# Nanobody substitutions against a DJ-1/PfpI domain-containing protein

The target was a DJ-1/PfpI domain-containing protein from Bilateria.

Target sequence: MAKKSALVLLSEGSEEMEFVISVDVLRRAGVDVTVAGVQGKNVHDCSRQVKIMPDMSLEEATEKSKYDVVVLPGGLKGSETFAKSNVVGKLLKDQEESGRVIAAICAAPIALKAHKICLGKKLTGYPSVKDNLTEGDQYSYQSEKVVVDGNLITSQGPGTAFEFALAVAEKLVGKDAANTVSKQMLL

Starting nanobody, numbered sequentially rather than by an antibody scheme: QVKLEESGGGSVQTGGSLRLTCAASGRTASEYNMGWFRQAPGKEREFVSGISVGSILKGYADSVKGRFTISRDNAKNTVDLQMNSLKPEDTAIYYCAAQSRDFIEFTEENAKYWGQGTQVTVSS

Computed backbone of the complex, before any changes:
Amino acid sequence: MAKKSALVLLSEGSEEMEFVISVDVLRRAGVDVTVAGVQGKNVHDCSRQVKIMPDMSLEEATEKSKYDVVVLPGGLKGSETFAKSNVVGKLLKDQEESGRVIAAICAAPIALKAHKICLGKKLTGYPSVKDNLTEGDQYSYQSEKVVVDGNLITSQGPGTAFEFALAVAEKLVGKDAANTVSKQMLL
Amino acid sequence: QVKLEESGGGSVQTGGSLRLTCAASGRTASEYNMGWFRQAPGKEREFVSGISVGSILKGYADSVKGRFTISRDNAKNTVDLQMNSLKPEDTAIYYCAAQSRDFIEFTEENAKYWGQGTQVTVSS
């Protein structure tokens, strides 16, 4: 079987715990992870000033491949950037239409709303974005650490990032493989 | 450094409307989440409304939902609070505040810059 692939987005102002934990857990699970920078192949300043260099620009990553999962880390600035990006919007629409996995954590679900992705599904996000997500009955907000509804996986914030990443890993490579990673990380 | 100046306060009868404006000046003023707090006599200052830099997230205290609308013009560096259907309990000093966009929760503790406040008085 071909290795599962993930595209993890990185923006200026991304939440670095959510980003790093997602990349780390998925790589431990044997997923081929590409990190794509929304502002290009440049060092990005995350929300707490951790500096991260992506593998390539977002445009390059979307031209090269399709991915079994697209992962959106949170951070208010990063999430608003995703919400306003036409490139992110097209990526998410293509992902949804193909039935491939979309994962978003913390404030990042506001980008799903902005691009009208996965409308009508159950999801979660950082508590203070709930009103945005439920405006107009567009989504069914759940006050749970991780919500899985078909191909949509969402979670609440940095304190739930391990559970989030493990749920994504389970979706891609199965429960036994995800449990092995969890035990090896002493979770 | 960011400086905040409120305007638009005054006296109005119950059911009336007022529009508050917060003008921000200074380098990087457009890089902050902006919002309004208010303090009635003898009470603690409370959150009224906030708006993110990108204007995607807007928040309102339960007591003002449906009556107040926050908006932002980043080109002018202004934030407006349109206050409709005013009640005597809306009487307070209204403060504009600016918070680093590194914080998702708009709170008094996270606010870095404050205006001097503008009085709103709603008579019976």

Every structure and binding effect described here was computed, not measured.

## 1. N33T, S52G, R101Q, I104L

Predicted binding to the target, given these four substitutions, dropped. In CDR2, Ser52 had packed against target Leu76 and hydrogen-bonded to target Glu80, whereas glycine hardly reached Glu80. In CDR1, position 33 only grazed Leu76 either way.

The CDR3 changes looked harmless. Gln101 still lay against target Lys77, without arginine's repelling charge. Leu104 kept isoleucine's contact with target Tyr126, adding Leu76 and a backbone hydrogen bond to target Ser128. Losing the serine hydroxyl was a plausible cost, though nothing was isolated. The starting design remained the incumbent.

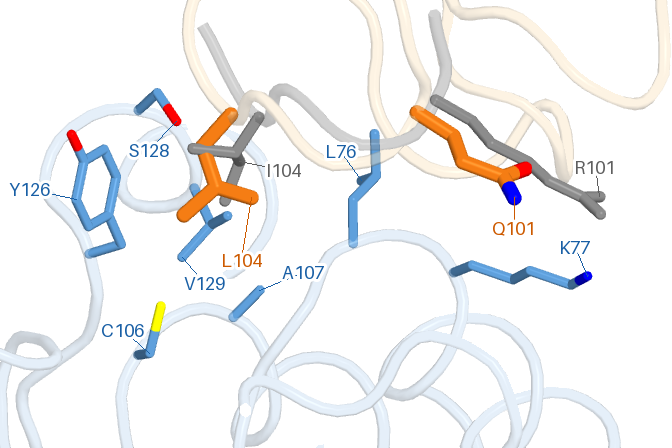
I104L and R101Q near target Leu76, Lys77, Tyr126 and Ser128, with old side chains gray, new ones orange and target residues blue. In every panel, a dashed line is a polar contact in that particular model; only those that persist from model to model count as bonds in the text.

## 2. R101F

The R101F mutant was predicted to bind more tightly than the incumbent. Arg101 had put a positive charge beside target Lys77. Phenylalanine kept the packing there and also reached target Ser47. Binder Val53 gained contacts with target Leu76 and Lys77, while binder Leu57 lost target Val129.

A lysine has a long hydrocarbon stem beneath its charged tip, so a neutral ring probably offered good packing without the repulsion. R101F was carried forward.

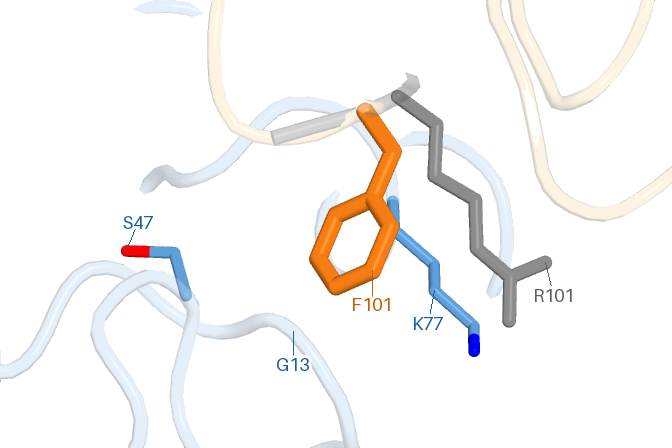
R101F with target Gly13, Ser47 and Lys77.

## 3. G54L, I56V, F101R, D102H

With these substitutions, the binder was expected to bind less tightly. In CDR2, Leu54 added packing on target Glu80 and Lys84 but lost glycine's backbone bond to Lys84. Val56 reached beyond isoleucine's contacts to target Ala83, Ile110 and Asn132. In CDR3, His102 stayed against target Ser47 and hydrogen-bonded to its backbone, but gave up aspartate's packing on target Arg48.

Arg101, however, restored the like-charge pairing with target Lys77, and binder Val53 lost its packing. Since this reversed the previous gain, it was the likeliest culprit. The incumbent stayed.

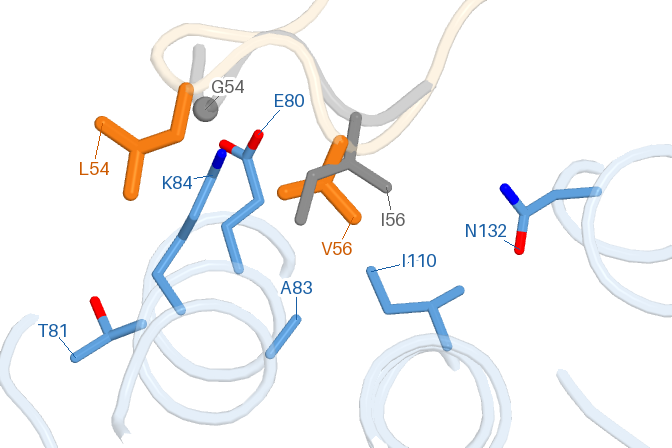
I56V and G54L with target Glu80, Ala83, Lys84, Ile110 and Asn132.

## 4. S52L

The predicted verdict for S52L was much worse binding. Ser52 had sat against target Leu76 while hydrogen-bonding to Glu80. With leucine, no reliable bound arrangement emerged, so there were no new contacts to read. Leucine is bulkier and has no hydroxyl to offer a carboxylate, and either difference could have mattered. Serine was kept.

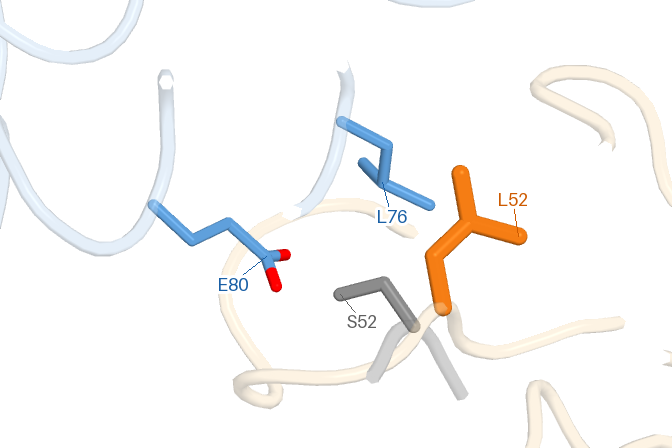
S52L with target Leu76 and Glu80.

## 5. G54L

With G54L alone, predicted binding stayed about where it was. Gly54 had made backbone hydrogen bonds to target Glu80 and Lys84. Leucine kept the Glu80 bond and packed against both residues. Binder Ile56 and Phe101 picked up target Ile110 and Gly13, respectively, while Val53 lost target Leu76. The gains and losses apparently cancelled, and the substitution was not adopted here.

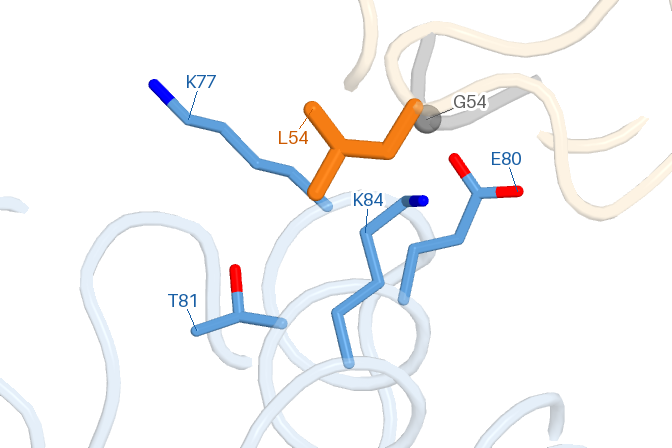
G54L with target Lys77, Glu80, Thr81 and Lys84.

## 6. V53G, G54L, I56V

Modelled binding, given these three CDR2 substitutions, rose sharply. Val53 had rested on target Leu76 and Lys77, whereas Gly53 only brushed Glu80. Leu54 again packed on target Glu80 and Lys84. Val56 lay against target Glu80, Ala83 and Ile110, with its backbone bonding to Asn132 instead of Glu80.

CDR3 responded too: Phe101 gained target Leu76 and Glu80, and Ile104 gained Leu76. Binder Ser52 lost Leu76, and Asp102 lost its backbone bond to target Arg48. Removing the Val53 side chain may have let the phenyl ring settle against this helical patch. G54L alone had been neutral, so the gain seemed to need V53G, I56V or the combination. All three were carried forward.

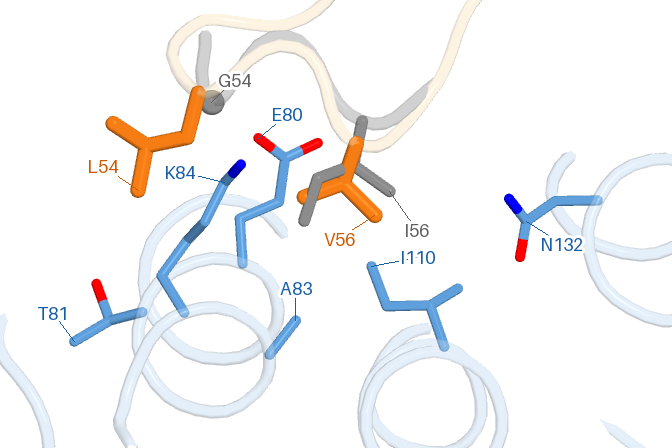
I56V and G54L beside target Glu80, Thr81, Ala83, Lys84, Ile110 and Asn132.

## 7. K58T

The K58T mutant was predicted to bind about as well as the incumbent. Neither lysine nor threonine at this CDR2 position touched the target consistently, which fitted the lack of effect. The incumbent was unchanged.

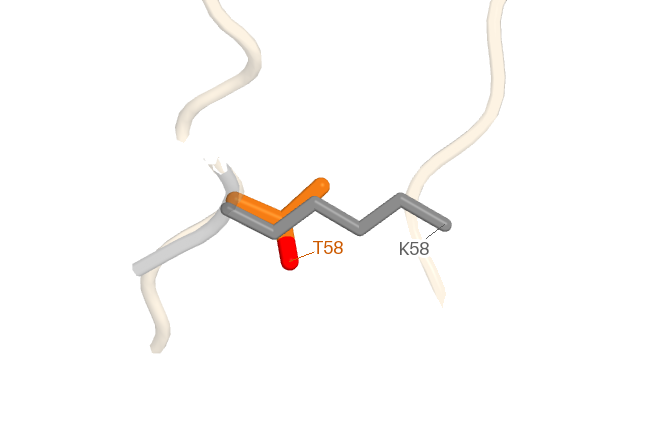
K58T, with no target residue close enough to be drawn.

## 8. K58T, D102H, F103R, I104L

With these four substitutions, the binder was expected to bind more tightly. Thr58 remained away from the target, and Arg103, like the phenylalanine before it, only skimmed target Leu76. His102 kept aspartate's contact with target Ser47 and added Lys77. Leu104 retained target Leu76 and Tyr126, lost Ala107 and gained a backbone hydrogen bond to Ser128.

Leucine branches farther from the backbone than isoleucine, which may have let the loop approach Ser128. K58T had been neutral alone, pointing to the CDR3 changes, but their contributions could not be separated. This mutant became the incumbent.

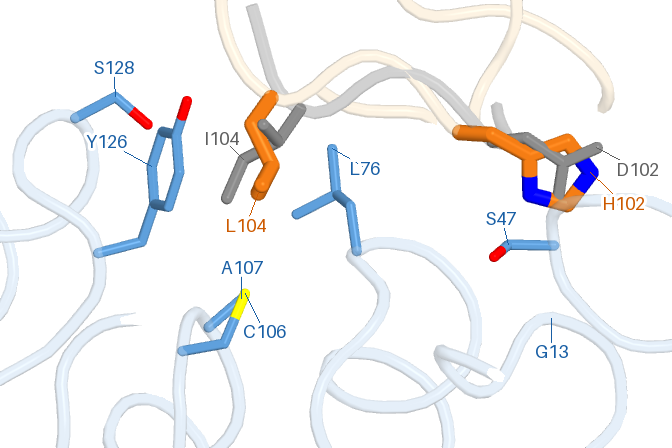
I104L and D102H with target Ser47, Leu76, Ala107, Tyr126 and Ser128.

## 9. S52Y, G53Y, L54R

The computed verdict for this trio was much weaker binding. All three original residues had lain at target Glu80, with Ser52 and the Leu54 backbone hydrogen-bonding to it. The mutant could not be placed on the target with confidence. Two aromatic rings replacing small residues probably crowded the loop, and Arg54 may have been repelled by target Lys84. None was kept.

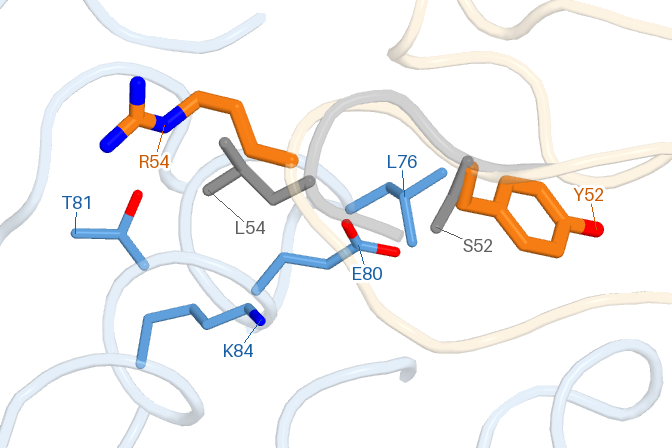
L54R and S52Y laid onto the earlier design's pose, with target Leu76, Glu80, Thr81 and Lys84.

## 10. L104G

With L104G, predicted binding went down steeply. Leu104 had packed against target Leu76 and Tyr126 and bonded through its backbone to Ser128. Glycine kept only a faint touch on Leu76. Binder Val56 also lost target Ala83 and Lys84.

New hydrogen bonds from binder His102 to the backbones of target Gly13 and Asp45 did not compensate. The leucine side chain appeared to be a hydrophobic anchor, and it stayed.

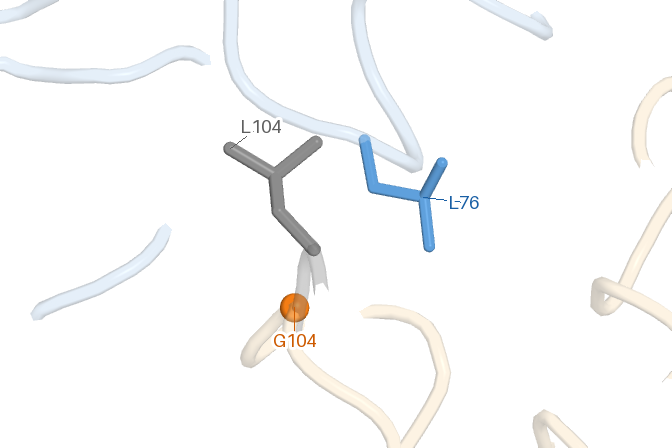
L104G near target Leu76, with the old binder laid onto the new pose.

## 11. F101D

Predicted binding, given F101D, dropped heavily. Phe101 had covered target Leu76, Lys77 and Glu80, while aspartate touched only Lys77. Binder Ser55 and Val56 gained backbone bonds to Glu80, to no avail.

An acid beside a lysine can look attractive, but no salt bridge appeared, and Glu80 was nearby with the same charge. Together with the arginine result, this suggested that the site favored broad nonpolar packing over either charge. Phenylalanine was retained.

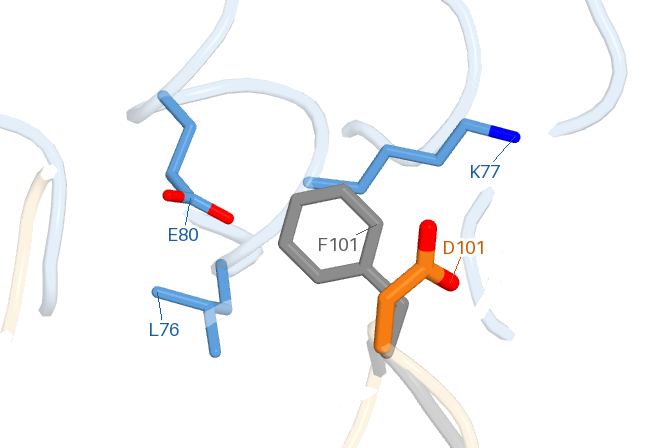
F101D with target Leu76, Lys77 and Glu80.

## 12. L54Y

The L54Y mutant was expected to bind about as tightly as the incumbent. Tyrosine preserved the packing and backbone bond to target Glu80, and exchanged Lys84 for Lys77 and Thr81. Glycine, leucine and tyrosine all shared that bond, so the backbone may have mattered more here than the side chain. Leucine stayed.

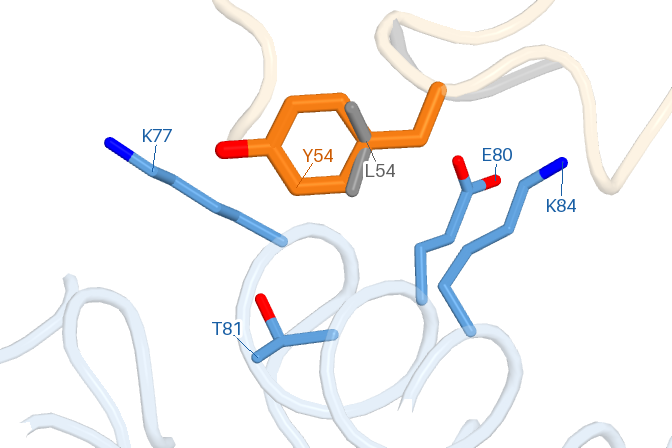
L54Y with target Lys77, Glu80, Thr81 and Lys84.

## 13. M34I, L57Y, F101R

With these substitutions, the binder was expected to bind less tightly. Position 34 in CDR1 made no lasting target contact either way. Leu57 had packed on target Ile110 and Asn132. Tyrosine traded Ile110 for Val129 and hydrogen-bonded to the backbone of target Ser128, while binder Leu104 lost its own bond to that residue.

Arg101 formed a salt bridge with target Glu80, but lost Leu76 and again sat close to Lys77. Its return could explain the decline, although the other substitutions may have contributed. The incumbent stood.

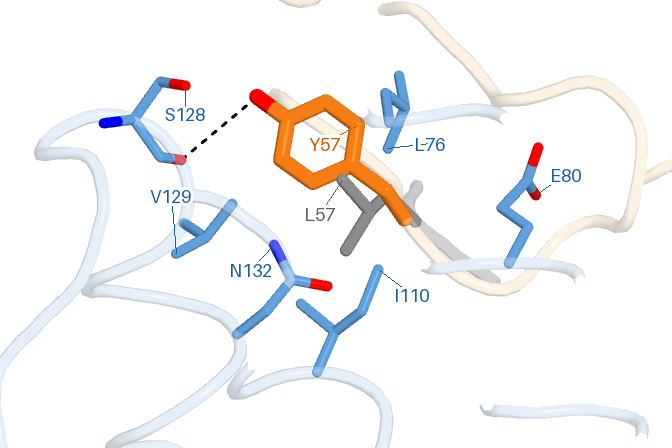
L57Y with target Ile110, Ser128, Val129 and Asn132.

## 14. S52G, L57W, L104E

The predicted verdict for this mutant was far poorer binding. No trustworthy complex emerged, so only the old contacts offered clues. S52G removed the hydroxyl that bonded to target Glu80, L57W put a large ring where leucine had met target Ile110 and Asn132, and L104E put a charge in place of the anchor on target Leu76 and Tyr126. Any of them could have been responsible, and none was adopted.

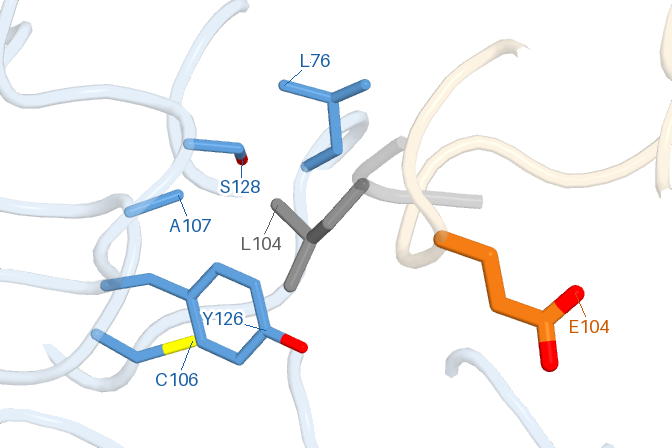
L104E laid onto the earlier design's pose, with target Leu76, Ala107, Tyr126 and Ser128.

## 15. N33F, S52A, L57I, L104D

With these four substitutions, computed binding went down a long way. Phe33 packed on target Leu76, which asparagine had only grazed. Ile57 kept target Ile110 and traded Asn132 for Leu76, Glu80 and Val129. Ala52 touched Glu80 but lacked serine's hydrogen bond.

Asp104 abandoned target Leu76, Tyr126 and Ser128 for a salt bridge with Arg48, and binder Phe101 lost Leu76 and Glu80. The new contacts probably could not make up for weakening both CDR3 anchors. The incumbent was retained.

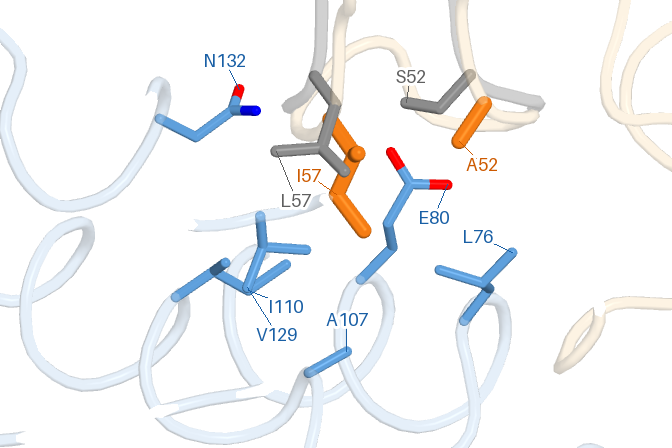
L57I and S52A with target Leu76, Glu80, Ile110, Val129 and Asn132.

## What the predictions favored

The best design was mutant 8, carrying V53G, G54L, I56V, K58T, R101F, D102H, F103R and I104L. It was predicted to bind far better than the start, with a confidently modelled interface.

Final sequence: QVKLEESGGGSVQTGGSLRLTCAASGRTASEYNMGWFRQAPGKEREFVSGISGLSVLTGYADSVKGRFTISRDNAKNTVDLQMNSLKPEDTAIYYCAAQSFHRLEFTEENAKYWGQGTQVTVSS

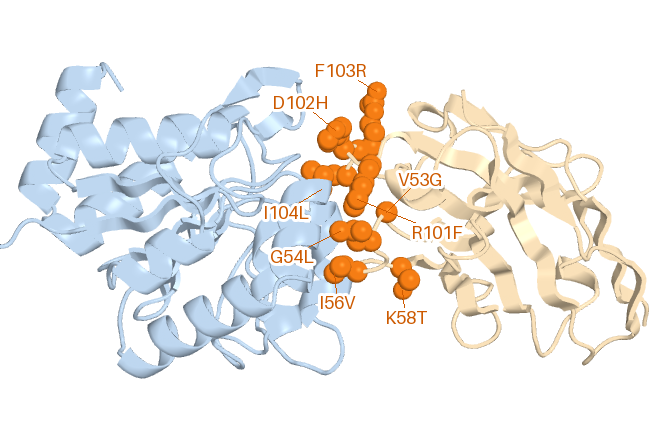
The final complex, with the target pale blue, the binder pale orange and side chains that differ from the start as orange spheres.

In CDR3, the predictions favored two hydrophobic anchors: a neutral aromatic ring at 101 across target Leu76, Lys77 and Glu80, and a leucine-like side chain at 104 against target Leu76 and Tyr126. His102, touching target Ser47 and Lys77, was adopted only as part of a group.

In CDR2, they favored serine at 52, hydrogen-bonded to target Glu80, and the combination of Gly53, Leu54 and Val56, with valine reaching target Ala83 and Ile110. Leu57 also packed on Ile110 but was never changed alone. Position 54 tolerated several uncharged residues, and position 58 made little difference.

The predictions argued against bulk at 52, either charge at 101, and glycine at 104. Acids at 104 appeared only in much weaker combined mutants. New salt bridges did not rescue mutants that gave up the nonpolar packing around target Leu76.